The binder covered a patch of a pentapeptide repeat-containing protein where strands meet loops, a surface that mixes aliphatic and aromatic side chains with several basic ones.

Target sequence: MSILPGATKKSFAGRDLRHRTLDRYSFKLCDFRGVDLRGASLRGVSFSGCDLRDADLRDTDLSYAQFSYVVTHDPEYGRTDVTGVRWHGADLRGVTAKRVIGWPHGLSDSGVTSG

Starting binder, a 75-residue minibinder: NKIQEQLEEIKKSDDLQEILKGASILLQQHPNISDDELEEVLASITRVIIEKSGGAYKDLHFDESTIERMKRGEN

Predicted complex (target, then binder):
């Protein structure tokens, strides 16, 4: 309720997290560069200020996921970055994105695009 | 520039809890603040708290849920 599973300021860079179930986890200011999340269940997951550059999100369930920001002392820090993310096959129904760097054209809240 | 005037007054306090309370009141009083100006206000608040605390709060950040609670005057 007031505590959701997740992490703050942790690194998962380059890790193999395929097929994990991380539904409704809240990640703040985490490093996910190059992470392999293919086939993971990420329903309602929150990525706030996370670095997801070059992450592999193919075939994920990202329905109702939130890609958002945090405000820090540094205006160059705190925005979720999805530059280079691979999206093919991801379920993006209900996804929201606010102040996200690299959000692909056509990957709107309907989210059904080839990646 | 009423938001900036209010921000500068908030930053004068030496009481860190009063600075945070003032930031919440500012957000409650300006519900139509743009996302860019909101980020600038809170980043400025964060910097002054870090400075006045001698770095004790260097990891201070405001996520979207916290910002929404501040706008409502909660906690």
């Amino acid at each position: 309720m007031s505590i959701l599973p997740g992490a703050t300021k942790k690194s998962f860079a380059g890790r193999d997290l395929r097929h994990r179930t991380l539904d409704r986890y809240s990640f703040k200011l985490c490093d996910f560069r190059g992470v392999d999340l293919r086939g993971a269940s990420l329903r309602g997951v929150s990525f706030s200020g996370c670095d997801l550059r070059d992450a592999d999100l193919r075939d994920t369930d990202l329905s109702y996921a939130q890609f958002s920001y945090v405000v820090t002392h540094d205006p160059e820090y705190g925005r979720t970055d999805v530059t280079g993310v691979r999206w093919h096959g991801a379920d993006l129904r209900g996804v929201t994105a606010k102040r996200v760097i690299g959000w692909p054209h056509g990957l709107s809240d309907s989210g059904v695009t080839s990646g | 520039n009423k938001i900036q005037e209010q921000l500068e007054e908030i930053k004068k306090s030496d009481d860190l809890q009063e600075i945070l309370k003032g930031a919440s009141i500012l957000l409650q009083q300006h519900p139509n603040i743009s996302d860019d100006e909101l980020e600038e206000v809170l980043a400025s608040i964060t910097r002054v708290i870090i400075e006045k605390s001698g770095g004790a709060y260097k990891d201070l950040h405001f996520d979207e849920s916290t910002i929404e609670r501040m706008k409502r005057g909660e906690n």

On the target, the patch comprised Lys28, Ser68 and Lys98 in strands, and Lys9, Leu29, Tyr69, Val70, Val71, Thr72, His73, Pro75 and Arg99 in loops. All structures and outcomes described here were predicted by computation, and none was measured experimentally. Each trial made one replacement in the best design so far, and only replacements that improved the prediction were carried forward.

The first trial introduced p.Lys58Trp into a binder loop. In simulations of the complex, the variant bound less favorably than the starting design. A flexible, positive side chain had become a bulky aromatic one, but neither design could be placed reliably on the target, so no contact explained the loss.

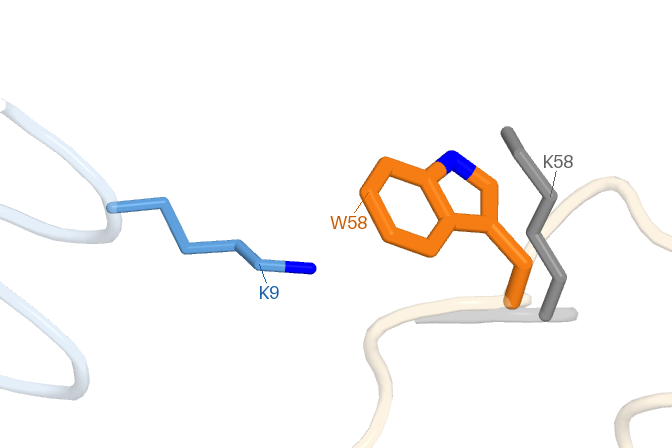
The p.Lys58Trp replacement with target Lys9, showing the old side chain in gray, the new one in orange and the target in blue. These views use one predicted model apiece and draw its polar contacts as dashes; the text counts only contacts that most of the models share.

According to the prediction, the p.Thr46Asn variant, altered in helix 3, bound worse than the starting design. Its position on the target was uncertain. Asparagine is more polar than threonine and lacks its methyl group, which may have mattered.

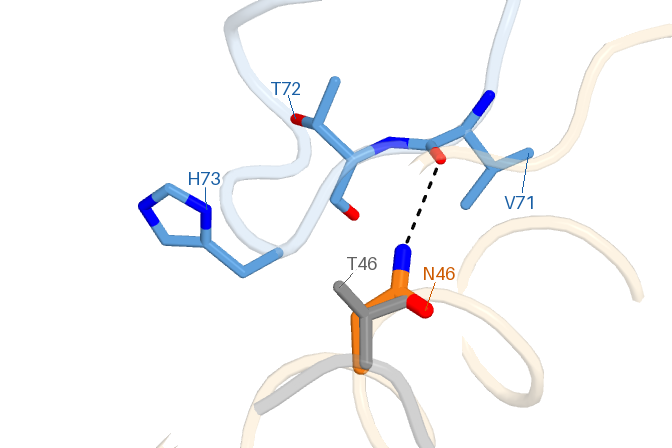
The p.Thr46Asn replacement with target Val71, Thr72 and His73.

Predicted affinity after p.Ile67Met, in helix 4, stood about level with that of the starting design. This variant did adopt a defined pose, with the flexible methionine lying against target Tyr69 and Val71. Those contacts brought no clear advantage, and isoleucine was kept.

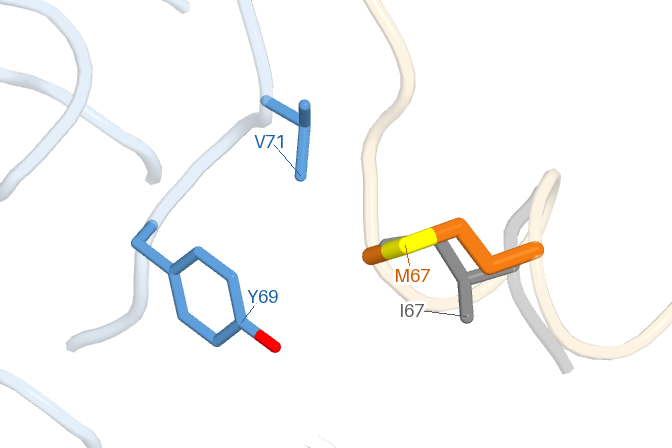
The p.Ile67Met replacement with target Tyr69 and Val71.

In the modelled complex, the loop variant p.His61Glu bound less favorably than the starting design. It traded a largely neutral ring for a negative charge, but without a dependable pose the cost could not be traced to any target residue.

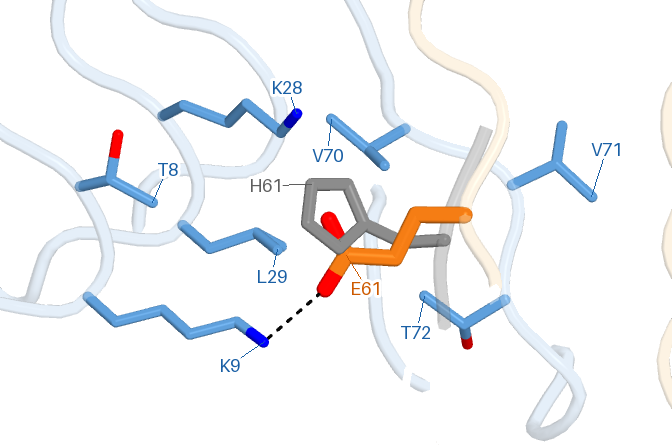
The p.His61Glu replacement with target residues including Lys28, Leu29 and Val70.

The p.Ile50His variant, in helix 3, was predicted to bind worse than the starting design. Its placement remained unresolved, so the loss of a hydrophobic side chain could have affected either the interface or the binder's own packing.

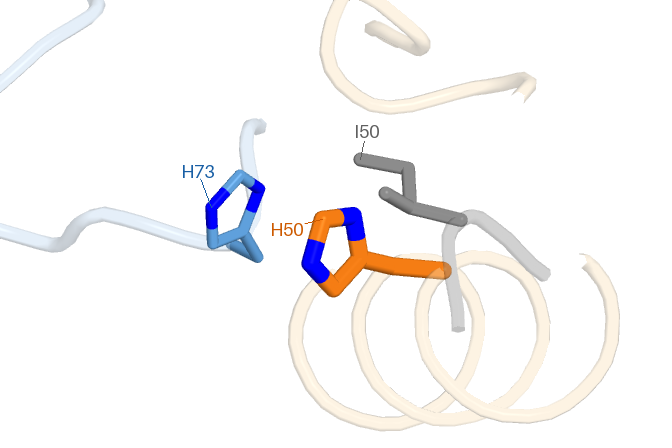
The p.Ile50His replacement with target His73.

Computed affinity after p.Leu42Glu, also in helix 3, fell below that of the starting design. No reliable contacts emerged, although a carboxylate would plausibly be costly if the leucine had occupied a sheltered position.

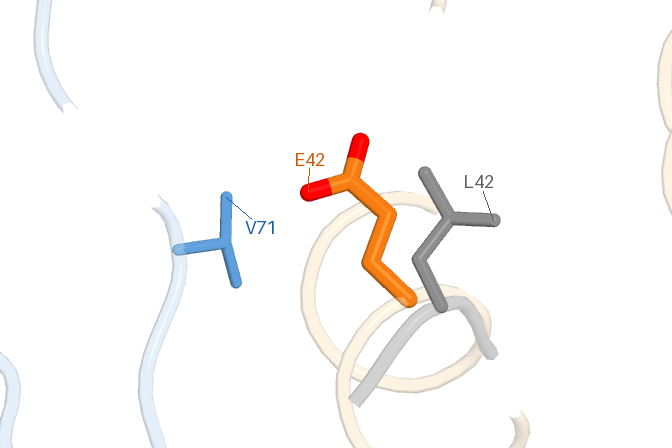
The p.Leu42Glu replacement with target Val71, the old binder superimposed on the new pose.

In simulations, the loop variant p.Phe62Leu bound about as favorably as the starting design. Exchanging the aromatic ring for a smaller aliphatic group preserved hydrophobic character and left the binding geometry unsettled.

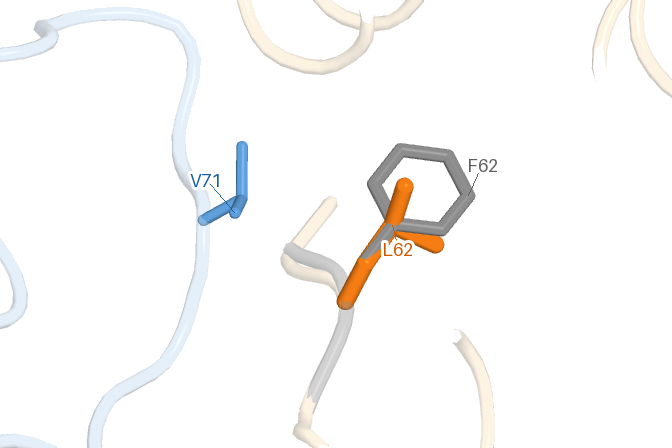
The p.Phe62Leu replacement with target Val71.

According to the prediction, p.Leu38Gln in helix 3 left binding much as it was in the starting design. A polar amide seemed to be tolerated in place of leucine, though the pose was too uncertain to show why.

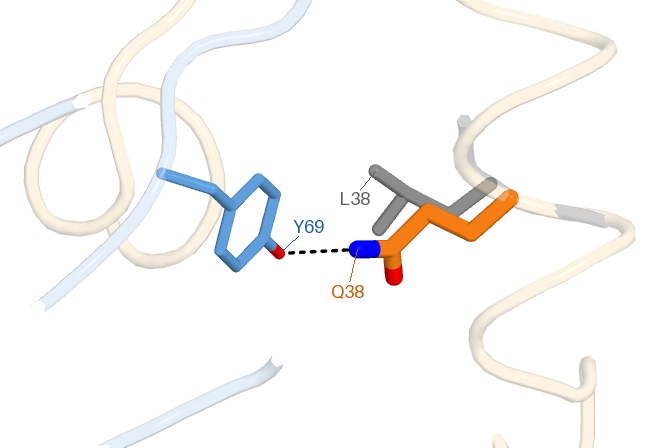
The p.Leu38Gln replacement with target Tyr69.

Expected affinity after p.Asp35Ala, in helix 3, stood below that of the starting design. Alanine removed both the charge and the side chain's capacity to form hydrogen bonds. With no trustworthy contacts, the cause stayed open.

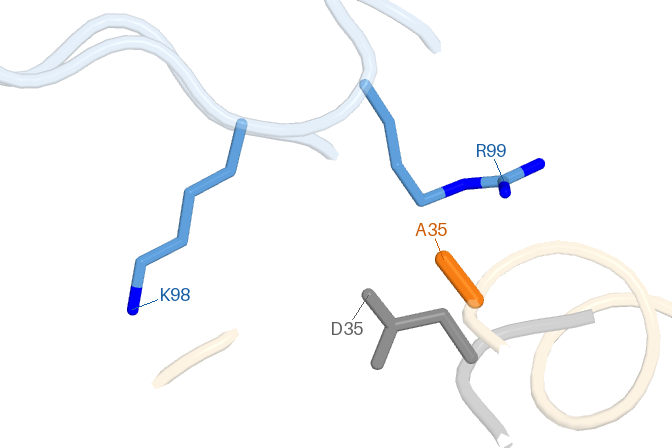
The p.Asp35Ala replacement with target Lys98 and Arg99.

In simulations of the complex, the helix 3 variant p.Thr46Ile bound far more favorably than the starting design. Whereas the threonine version had no settled placement, binder Ile46 rested against target Val71, Thr72 and His73. Isoleucine keeps the branched shape of threonine but has an ethyl group in place of the hydroxyl. Together with the poorer result for asparagine, this suggested that the target loop preferred a nonpolar partner here. The variant became the best design so far.

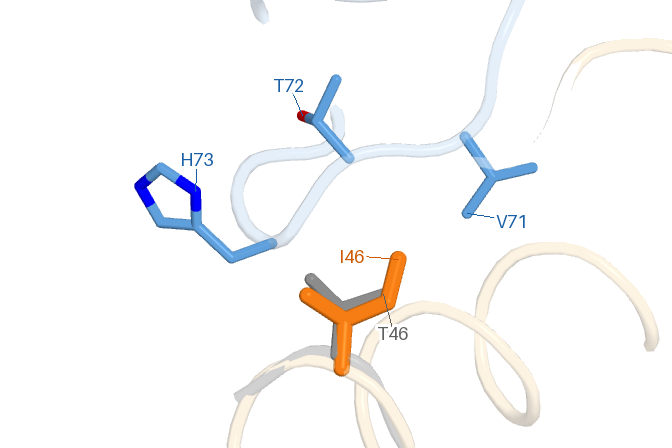
The p.Thr46Ile replacement with target Val71, Thr72 and His73.

The p.Asp35Gln variant was predicted to bind better than the best design so far. Binder Asp35 had only grazed target Lys98 and Arg99, whereas glutamine formed a hydrogen bond to target Tyr69 and lay against Arg99. One helical turn away, binder Glu39 gained packing against the same tyrosine. The longer, neutral amide probably supplied an interaction that aspartate was poorly placed to make and alanine could not offer. The replacement was carried forward alongside Ile46.

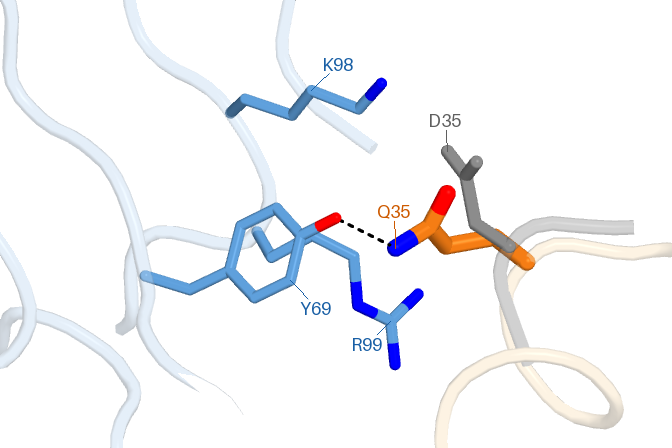
The p.Asp35Gln replacement with target Tyr69, Lys98 and Arg99.

Predicted affinity after p.Tyr57Lys, in a binder loop, stood roughly level with that of the best design so far. Neither side chain made lasting contact with the target. Binder Asp63 gained packing against target Lys28 without evident benefit, and tyrosine was retained.

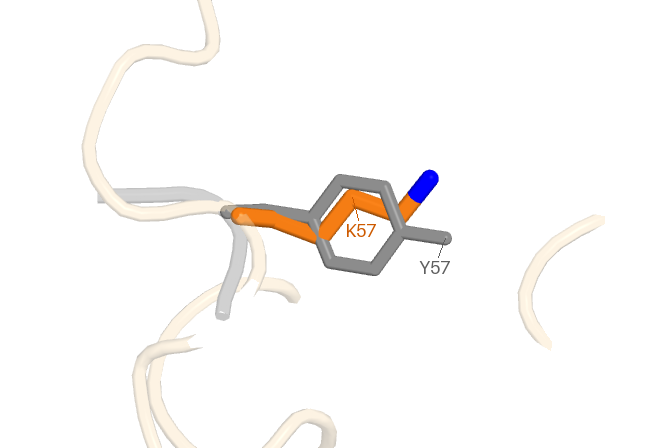
The p.Tyr57Lys replacement, with no target residue near enough to be drawn.

In the modelled complex, the loop variant p.His61Ile bound more favorably than the best design so far. Both histidine and isoleucine sat against target Leu29 and Val70, while binder Asp59 lost its packing against target Lys9. Because the partners of position 61 were unchanged, the gain probably reflected a better match between aliphatic side chains, in keeping with the earlier loss with glutamate. Ile61 was carried forward.

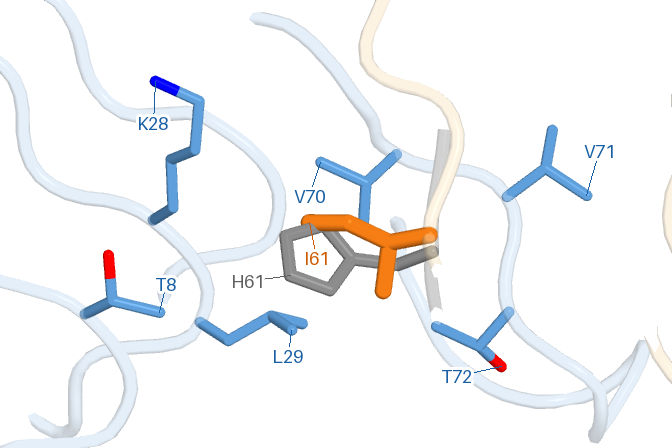
The p.His61Ile replacement with target residues including Leu29, Val70 and Val71.

According to the prediction, the helix 3 variant p.Gln35Glu bound far worse than the best design so far. Glutamate stayed against target Arg99 and formed a salt bridge with target Lys98, but the hydrogen bond to target Tyr69 disappeared. The two side chains are nearly the same size, which pointed to the neutral amide as the useful feature. A surface salt bridge may not have repaid the lost bond and the cost of stripping water from a carboxylate.

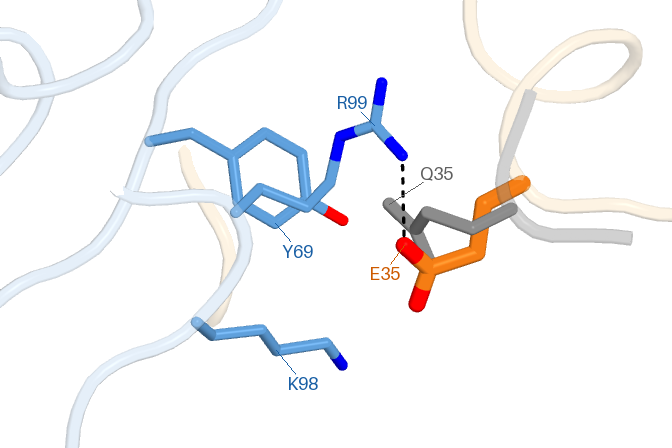
The p.Gln35Glu replacement with target Tyr69, Lys98 and Arg99.

Computed affinity after p.Glu39Lys, in helix 3, stood far below that of the best design so far. Glutamate had contacted target Tyr69 and Val71 and formed a salt bridge with target Arg99. Lysine instead lay against target Pro75 and hydrogen-bonded to its backbone, with its positive charge close to Arg99. Binder Gln35 also lost its packing against that arginine, and the packing of binder Glu64 shifted from target Tyr69 to Lys98. Turning an attraction into a repulsion appeared to have disturbed the neighboring contacts as well.

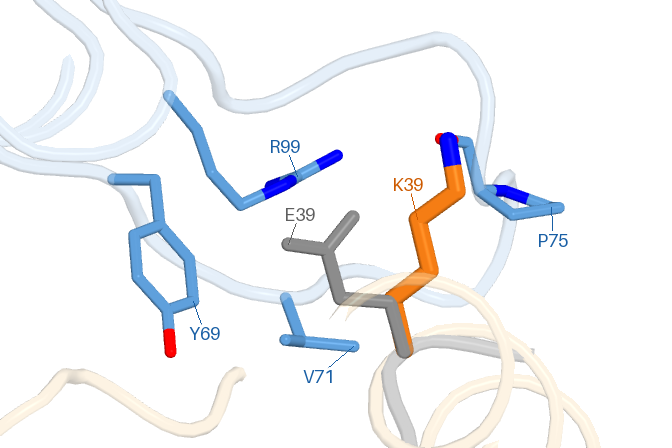
The p.Glu39Lys replacement with target Tyr69, Val71, Pro75 and Arg99.

In simulations, the loop variant p.Leu60Tyr bound about as favorably as the best design so far. Both side chains merely brushed target Val71, so the larger ring apparently found little to engage. A salt bridge appeared between binder Glu68 and target Lys98 but gave no clear gain, and leucine was kept.

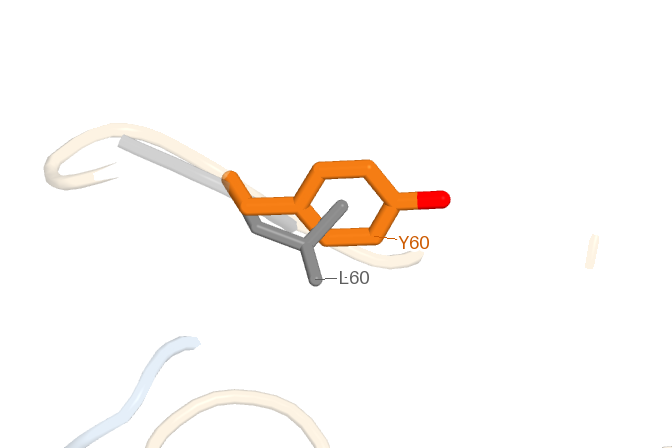
The p.Leu60Tyr replacement, with no target residue close enough to be shown.

The p.Ile61Glu variant was predicted to bind worse than the best design so far. Glutamate preserved this loop position's contacts with target Leu29 and Val70 and added a salt bridge to target Lys28. The penalty for holding a charge against nonpolar side chains probably outweighed the new pairing. Glutamate had thus fared worse than both histidine and isoleucine here.

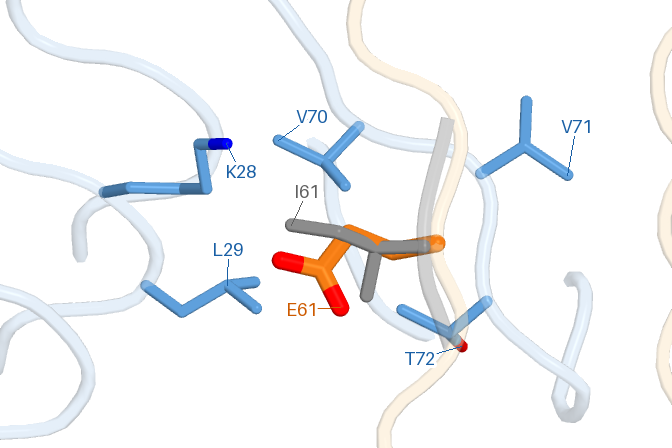
The p.Ile61Glu replacement with target residues including Lys28, Leu29 and Val70.

Expected affinity after p.Glu74Leu, in the loop at the binder's C-terminal end, stood about level with that of the best design so far. Neither residue engaged the target consistently, which likely explained why removing the charge mattered so little. The replacement was not adopted.

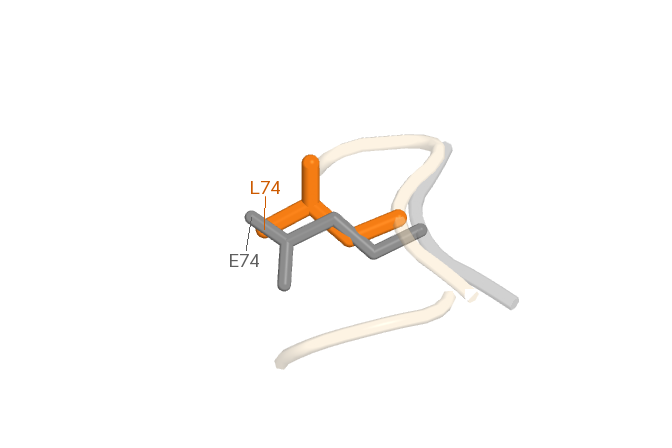
The p.Glu74Leu replacement, with no target residue near enough to be drawn.

The best design overall combined p.Asp35Gln, p.Thr46Ile and p.His61Ile. It was predicted to bind far better than the starting design, and its interface was modelled with confidence.

Final binder sequence: NKIQEQLEEIKKSDDLQEILKGASILLQQHPNISQDELEEVLASIIRVIIEKSGGAYKDLIFDESTIERMKRGEN

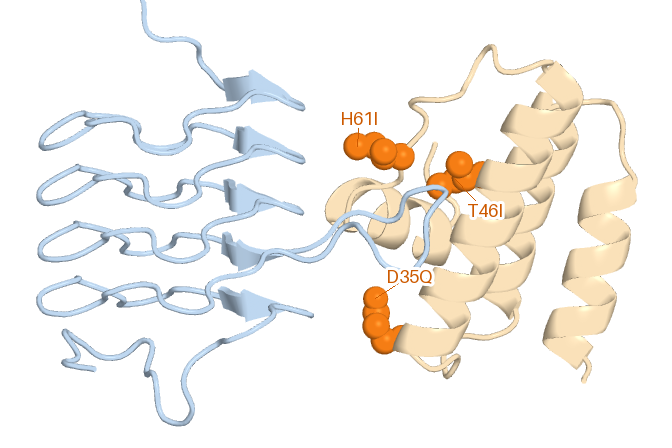
The whole final complex, with the target in pale blue, the binder in pale orange and the side chains that differ from the start as orange spheres.

Taken together, the predictions favored branched hydrophobic side chains at two binder positions: 46, against target Val71, Thr72 and His73, and 61, against target Leu29 and Val70. Near target Tyr69 and Arg99, they favored a neutral amide at binder position 35 to hydrogen-bond with the tyrosine, and an acidic residue at position 39 to pair with the arginine.

Other contacts completed the final interface, although their individual contributions were less well established. In helix 3, binder Asp36 paired with target Arg99, Leu42 lay against target Val71, and Arg47 hydrogen-bonded to the backbone of target His73. In the binder loop, Asp59 and Asp63 formed salt bridges with target Lys9 and Lys28, respectively, and Phe62 made a backbone-to-backbone hydrogen bond with target Val71. In helix 4, binder Glu64 engaged target Ser68, Tyr69 and Lys98, while binder Ile67 rested against the same tyrosine.

The predictions disfavored lysine at binder position 39 and glutamate at 35 or 61, even where glutamate gained a salt bridge. In the poorly placed starting design, they also disfavored alanine at 35, glutamate at 42, asparagine at 46, histidine at 50 and tryptophan at 58. Replacements at the peripheral positions 57, 60 and 74 made little difference. The favored binder therefore covered the target's hydrophobic loop residues with nonpolar side chains and met its basic residues with acidic ones only where this sacrificed neither that packing nor the hydrogen bond to target Tyr69.